User: The target is a bacterial DUF5412 domain-containing protein.

Target sequence: MIAILGLTTLFAGCDTDYSKDIVQHVTSPDGQIEAVVYETNGGATTSFGYEVDVRKAGDGSGVNVAQLYGAVRNEGAYGVNLRWAGPEALRVEYLRAKSIVRWQPTVAVYGKQVNIALDAGISDPTAPSGGMLHNLHQK

Starting minibinder: SYKYSYAELKRLRTELKRKIARDKRLYEEEAASADADPEILDNILEHIAENQEALQLAQEIMAEIEAQ

Computed backbone of the complex, before any changes:
């Protein structure tokens, strides 16, 4: 029974709206590295999640360096903001998160050591309300 | 100019209505449970509110396009 249930994990979820979508990408100042944010939606019973990857610019995949569950940029806006403080210094800015699921403070990418800081307590009053994926306020 | 075309907004409107209806049913089912979880209820409300806001904005943008 376990193997059948494992093979049919699709029915184990109460919700089929699981998704993981790119919602932000920012290239490093020297153009060599790219940081990407994915918004994850584990279904209506969960908060939105935010996964941060870093990669060689132009690559299709990279290294996961952070996972923030329920992160907000202000009281009405989900998500995180990415800012490069230097070619090898990435800042993940947010007001608060329900939890920090994963954080790699230093990672080797494309022969460089990239430093990853999680900067909590930063409110972005310009962030549009709601999730990052369906940010219809953008024009 | 807006990020989405009129056709994309129509599809999004339909999907948002479906999600809102499903999530309202999920909320009622959890709320009726003998050991309802306040965190789960709050998460469902967050999704409903997010999708209702997106639906309202999609309809506003569609109306603007129709007026052109």
């Amino acid at each position: 029974m376990i193997a059948i249930l494992g093979l049919t994990t699709l029915f184990a979820g109460c919700d089929t709206d699981y998704s993981k979508d790119i919602v932000q990408h920012v290239t490093s100042p020297d153009g060599q590295i790219e940081a990407v944010v994915y918004e994850t939606n584990g279904g209506a019973t969960t908060s939105f999640g935010y996964e941060v990857d870093v990669r060689k610019a132009g690559d299709g995949s990279g290294v996961n360096v952070a996972q923030l569950y329920g992160a907000v940029r202000n009281e009405g806006a989900y998500g995180v903001n990415l800012r490069w403080a230097g070619p090898e210094a990435l800042r993940v800015e947010y007001l608060r998160a329900k939890s920090i699921v994963r954080w790699q403070p230093t990672v080797a990418v494309y022969g460089k050591q990239v430093n990853i800081a999680l900067d909590a307590g930063i409110s972005d009053p310009t962030a549009p309300s709601g999730g990052m994926l369906h940010n219809l306020h953008q024009k | 100019s807006y990020k989405y075309s009129y056709a994309e907004l129509k599809r999004l409107r339909t999907e948002l209505k479906r999600k809102i209806a499903r999530d309202k049913r999920l909320y009622e089912e959890e709320a009726a449970s003998a050991d309802a979880d306040p965190e789960i209820l709050d998460n469902i409300l967050e999704h409903i509110a997010e999708n209702q806001e997106a639906l309202q904005l999609a309809q506003e943008i569609m109306a603007e396009i129709e007026a052109q």

Model: All the structures and binding outcomes here come from computation, not measurement.

User: Does S1L + R22K + A58N improve predicted complementarity with the target?

Model: No, predicted binding worsens. The binder's Lys22 keeps the salt bridge that arginine makes with target Asp17, Leu1 grazes target Lys139 as serine does, and Asn58 gives up a faint contact with target Leu136. These small differences don't explain the decline. The starting design remains the current lead.

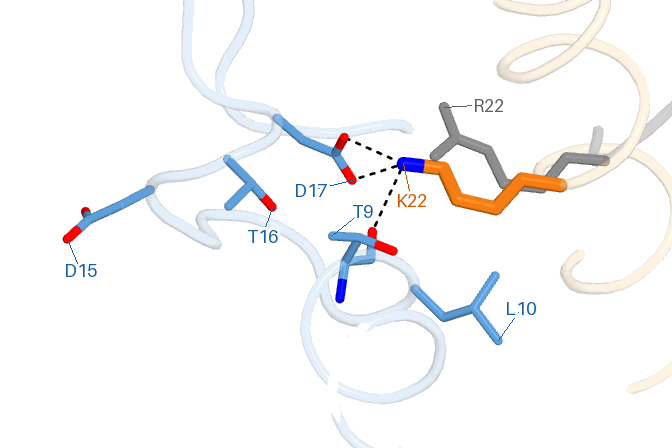
R22K near target Asp15, Thr16 and Asp17, with the old side chain gray, the new one orange and target residues blue. Dashes in these pictures mark polar contacts in a single prediction; the text follows the consensus of the predictions, so the two can differ.

User: Does Y2N + K3P + E50Y push predicted affinity up or down?

Model: Up, and this variant becomes the current lead. In the binder's second helix, Glu50 lies against target Phe48, Gly130 and Gly131. Tyr50 trades the hydrogen bond to Gly131's backbone for one to target Glu39, and packs against Glu39, Phe48, Tyr78 and Gly131. Binder Glu46 also gains a salt bridge with target Lys98. Asn2 loses tyrosine's packing on target Lys139, and Pro3 makes only glancing contact. A ring plausibly suits this aromatic patch, though the mutations aren't tested separately here.

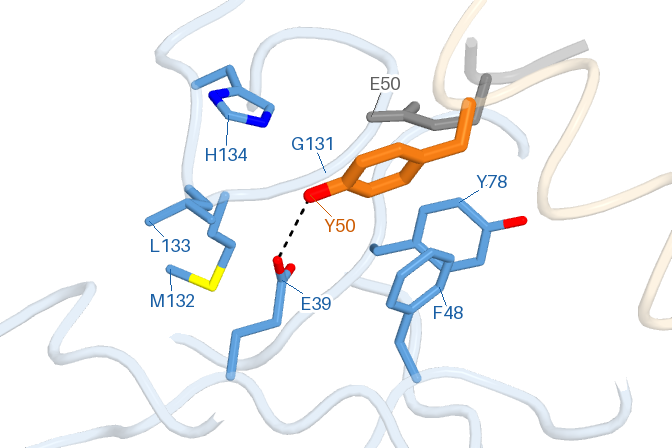
E50Y beside target Glu39, Phe48, Tyr78 and Gly131.

User: If we swap in Y50L, does the modelled binder hold on any differently?

Model: Yes, its predicted hold weakens, so Tyr50 stays. Leucine touches target Phe48 and His134 but loses Glu39, Tyr78 and Gly131. The binder shifts, Asn43 and Glu46 lose their hydrogen bonds to target Ser47, and binder Glu39 replaces Glu46 as the partner of target Lys98. Hydrophobicity alone seems insufficient without tyrosine's reach and hydroxyl.

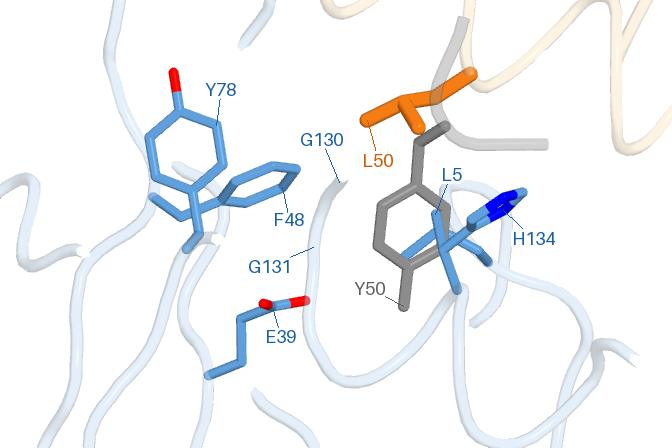
Y50L near target Glu39, Phe48, Tyr78 and His134.

User: What is the expected binding outcome of L12E + I44V + E64K?

Model: Probably unchanged binding, so the current lead stands. Val44 loses isoleucine's packing on target Ala44 but keeps the backbone-to-backbone hydrogen bond, which needs no particular side chain. Binder position 12 still only grazes target His134, and position 64 stays clear. The binder settles differently, giving up contact with target Leu136 for His134, His137 and Gln138, perhaps an even trade.

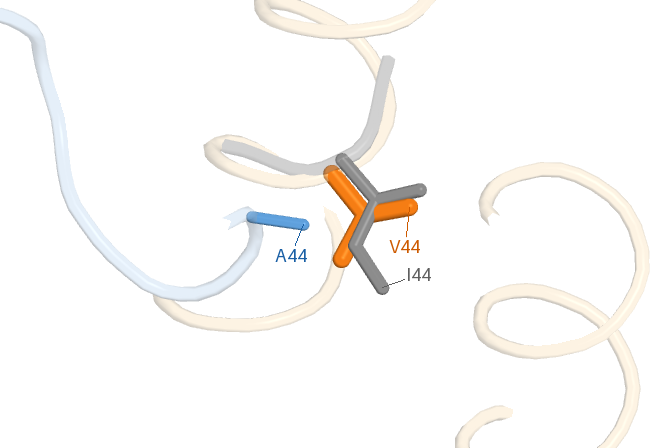
I44V next to target Ala44.

User: What's the predicted binding outcome of Y4F + I44T + E64P?

Model: A large reduction, and none is kept. Phe4, in the binder's opening loop, gains packing on target His137, and Thr44 adds a hydrogen bond to target Ala44's backbone. However, the binder moves, Asn43 loses its bond to target Ser47, and Leu57 leaves target Leu136. Pro64 makes no lasting contact, but proline may disrupt the second helix.

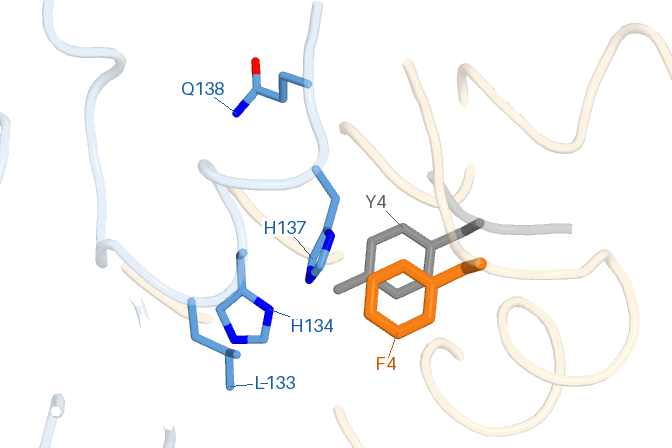
Y4F near target His134, His137 and Gln138.

User: After D35K + N43D + E64Y, does predicted binding go down?

Model: Yes, sharply, so the current lead stays. Binder positions 35 and 64 have no stable target contact before or after, which casts suspicion on position 43. There, asparagine hydrogen-bonds to target Ser47, Lys98 and the backbone of Thr45. Aspartate keeps Ser47 and forms a salt bridge with Lys98, but loses the backbone bond. The site may need the amide's hydrogen-bond donor, which a carboxylate lacks.

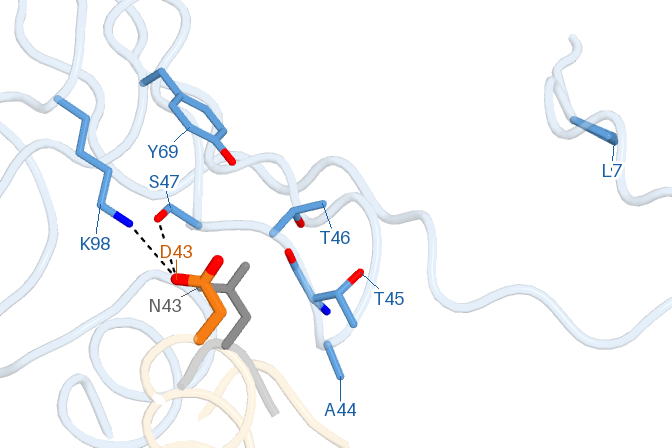
N43D among target Thr45, Thr46, Ser47 and Lys98.

User: Does A54I improve complementarity in the predicted interface?

Model: No, predicted binding worsens greatly, and Ala54 stays. This second-helix alanine just brushes target Leu136, while isoleucine just brushes His134. The binder is displaced: Glu46 loses its bonds to target Ser47 and Lys98, and Tyr50 stops packing on target Glu39. A bulky, branched side chain probably keeps the helix from seating properly.

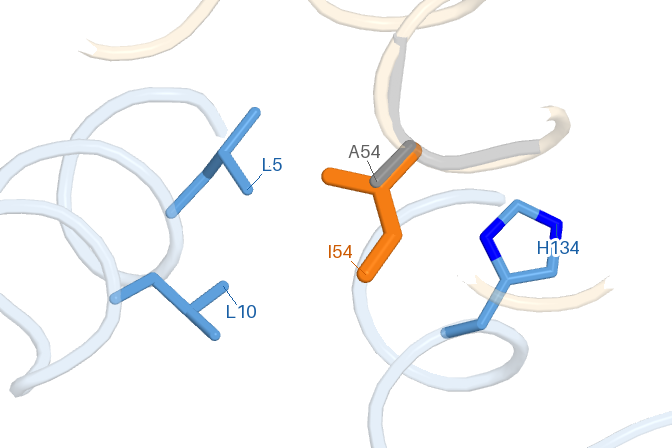
A54I near target Leu5, Leu10 and His134, with the old binder overlaid on the new pose.

User: Would P3K + A49D + E53Q move predicted affinity up or down?

Model: Up, making this the current lead. The restored Lys3 packs on target His137, which proline does not. Asp49 hydrogen-bonds to target Tyr78 from a position where alanine has no lasting contact. Gln53 exchanges glutamate's bond to target Ser129 for one to Gly130's backbone and packs on both. Binder Ala54 also meets target His134, while Ile44 stops packing on target Ala44. Any of the mutations could contribute.

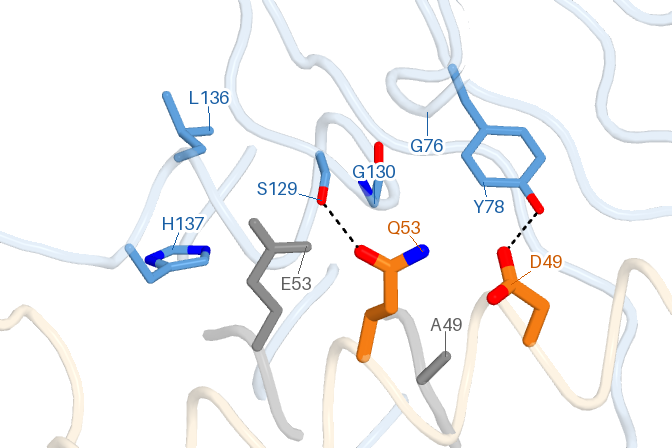
E53Q and A49D near target Tyr78, Ser129 and Gly130.

User: With D23N + Y50E + Q53E, does the modelled grip change?

Model: Yes, it is predicted to be far weaker, so none carries forward. Glu50 packs only on target Phe48 and Gly130, losing tyrosine's bond to target Glu39, a residue it may also repel. Glu53 bonds to target Ser129 instead of Gly130, and binder Asp49 loses target Tyr78. Asn23 removes a negative charge near target Asp17, but any benefit appears outweighed.

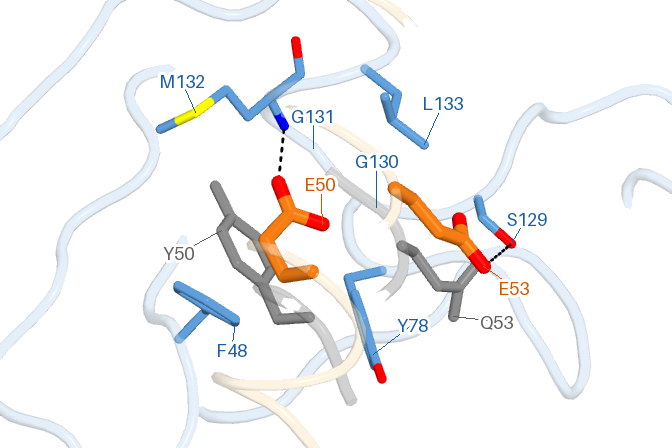
Y50E and Q53E near target Phe48, Tyr78, Ser129 and Gly130.

User: What binding outcome is expected for S1Q + A54Q + Q68D?

Model: Probably diminished binding, leaving the current lead in place. Gln54 keeps alanine's packing on target His134 and adds a hydrogen bond to Gly131's backbone. Yet binder Tyr50 loses His134, and binder Lys19 loses its salt bridge with target Asp17. The mutated chain ends contribute little contact before or after. As with isoleucine, a larger residue at 54 may crowd the interface.

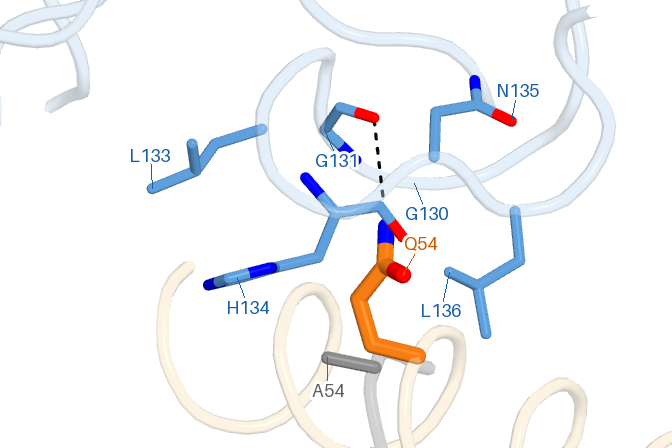
A54Q beside target Gly131 and His134.

User: What's the computed binding outcome of K19R + D23E + E46K?

Model: A steep reduction, so the variant is dropped. Glu46, in the second helix, bonds to target Ser47, Tyr78 and Lys98 and packs on Phe48. Lys46 retains only packing on Tyr78, and its positive charge probably repels Lys98. In the first helix, Arg19 loses lysine's salt bridge with target Asp17, and Glu23 grazes target Ala44. The binder also shifts, breaking Asp49's bond to Tyr78.

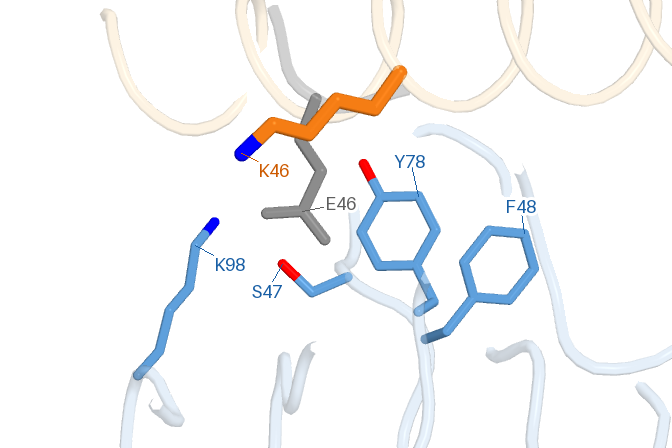
E46K near target Ser47, Phe48, Tyr78 and Lys98.

User: Does predicted binding fall after S1T + L26V + Y50F?

Model: Yes, it falls, and the current lead stands. Phe50 packs on the same target residues as tyrosine but cannot hydrogen-bond to target Glu39, which suggests the hydroxyl matters. That isn't isolated, though: Val26 loses light contacts with target Ala44 and Thr45, and binder Lys19 lets go of target Asp17. Thr1, like serine, makes only fleeting contact.

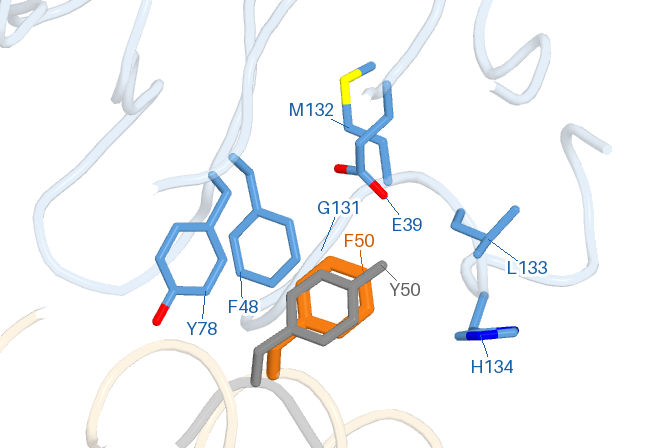
Y50F among target Glu39, Phe48, Tyr78 and His134.

User: Does E46Q give better predicted complementarity?

Model: No, predicted binding worsens, so Glu46 stays. Glutamine is about the same size but neutral, and keeps only packing on target Tyr78. The hydrogen bonds and the salt bridge with target Lys98 disappear, and binder Tyr50 and Ala54 lose target His134. This lone mutation suggests that the carboxylate itself organizes the site.

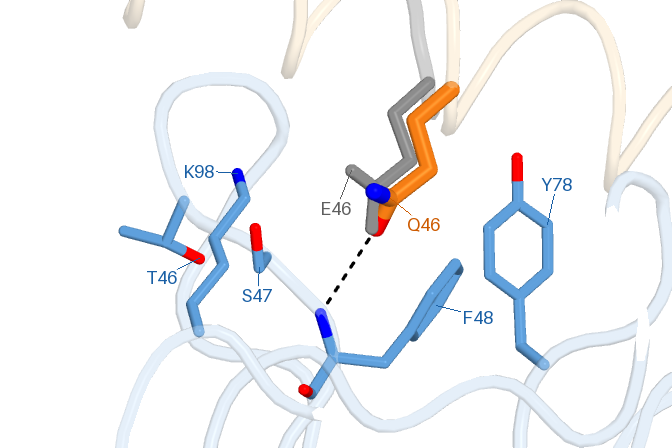
E46Q near target Ser47, Phe48, Tyr78 and Lys98.

User: Which way does I44V + E46V + L57M push predicted affinity?

Model: Far down, and none is kept. Val46 still packs on target Tyr78 but has no polar group for Ser47 or Lys98. Val44 preserves the backbone bond to target Ala44, and Met57 packs on target Leu136 and His137, where leucine only skims His134 and Asn135. Given E46Q, losing the carboxylate is the likeliest cause.

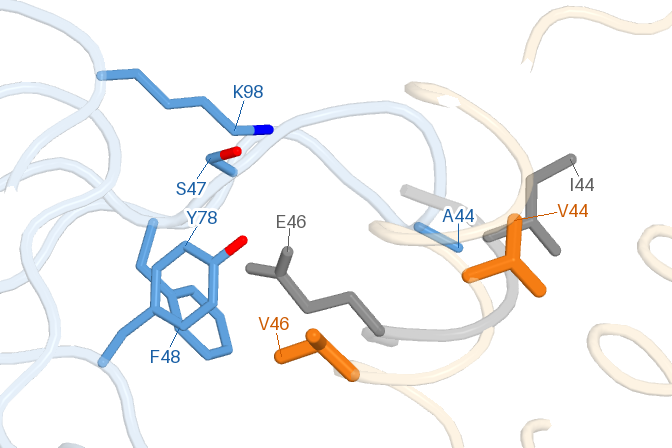
E46V and I44V near target Ala44, Ser47, Tyr78 and Lys98.

User: If we swap in E8P + L12F + D23E, does the predicted hold change?

Model: Not really; it is predicted to be about the same, so the current lead stays. All three lie in the binder's first helix. Phe12 packs on target His134, which leucine only grazes, and Glu23 brushes target Ala44, whereas aspartate sits near the like-charged Asp17. Binder Tyr4 gains bonds to the backbone of target His137 and Gln138. Position 8 remains out of contact, but a helical proline might offset these gains.

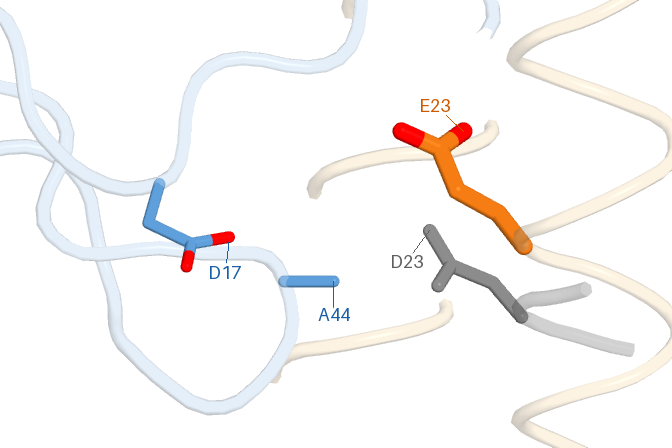
D23E near target Asp17 and Ala44.

User: What is the expected binding outcome of L9W?

Model: Probably improved binding, and this variant becomes the current lead. Leu9, in the first helix, has no lasting target contact, whereas tryptophan's broad ring reaches target His137 and Gln138. The binder's opening loop gains backbone hydrogen bonds too, from Asn2 and Tyr4 to His137 and from Lys3 to target Lys139. Tryptophan may steady the target's tail against that loop, outweighing the lost contacts of Lys19 with target Asp17 and Gln53 with target Ser129.

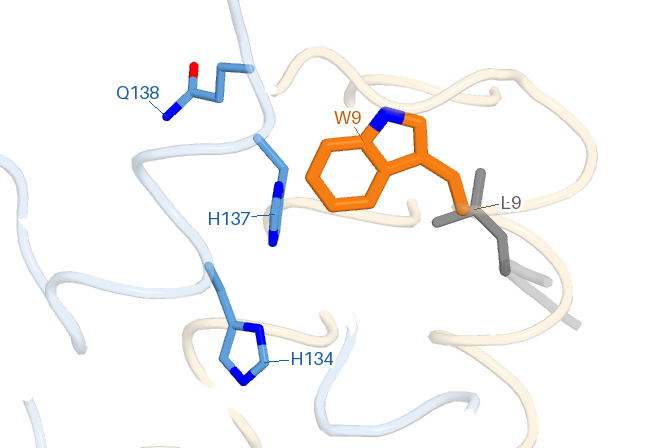
L9W beside target His134, His137 and Gln138.

User: What's the predicted binding outcome of S1Y + E46S + H47N?

Model: A large reduction, so the current lead stays. Of glutamate's contacts, Ser46 keeps only the backbone bond to target Tyr78. Asn47 retains histidine's bond to target Thr46 and packing on Ala44 and Phe48, but exchanges Gly43 for bonds to Asn41 and Ala44. Tyr1 finds new packing on target Ile22 through His25 and Leu136, while binder Lys3 loses its backbone bond to target Lys139. Losing Glu46 is again the main suspect.

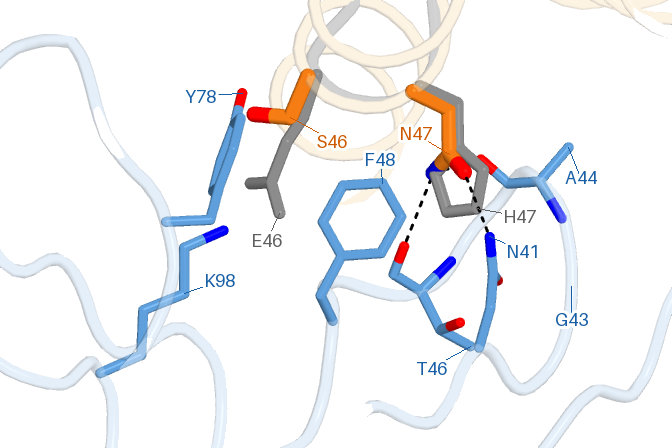
H47N and E46S near target Asn41, Gly43, Phe48, Tyr78 and Lys98.

User: Which design is best overall?

Model: The L9W variant, which carries Y2N + L9W + A49D + E50Y + E53Q relative to the start. Its predicted binding is far better, and its interface is modelled with confidence.

Final sequence: SNKYSYAEWKRLRTELKRKIARDKRLYEEEAASADADPEILDNILEHIDYNQQALQLAQEIMAEIEAQ

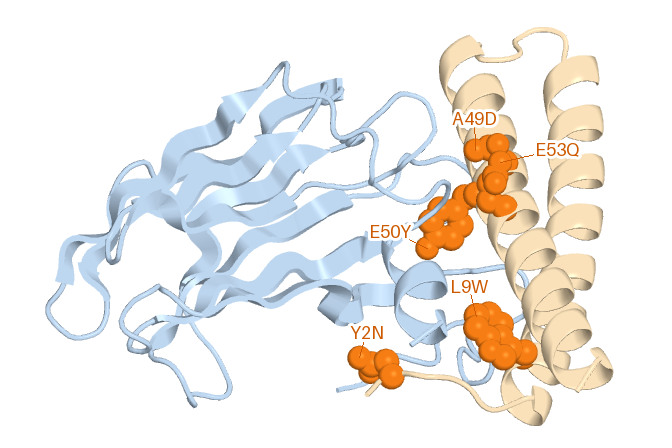
The final complex, with the target pale blue, the binder pale orange and side chains that differ from the start as orange spheres.

User: What does this target want from a binder?

Model: The predictions favor a helix laid along the target's Gly43 to Phe48 loop. Binder position 46 needs a carboxylate for target Ser47 and Lys98, and position 50 a tyrosine, with its ring against Phe48 and Tyr78 and its hydroxyl on Glu39. Binder Asn43 and His47 supply hydrogen bonds to the loop's backbone, though neither is tested alone. Asp49 facing target Tyr78 and Gln53 facing Gly130 are favored as part of a group. A large aromatic at binder position 9 engages the target's tail, and position 54 does best small.

The predictions argue against replacing Glu46 or Tyr50, even conservatively, and against bulk at 54. More tentatively, they disfavor aspartate at 43 and proline in the second helix. A new contact is seldom predicted to pay off when it costs these central interactions.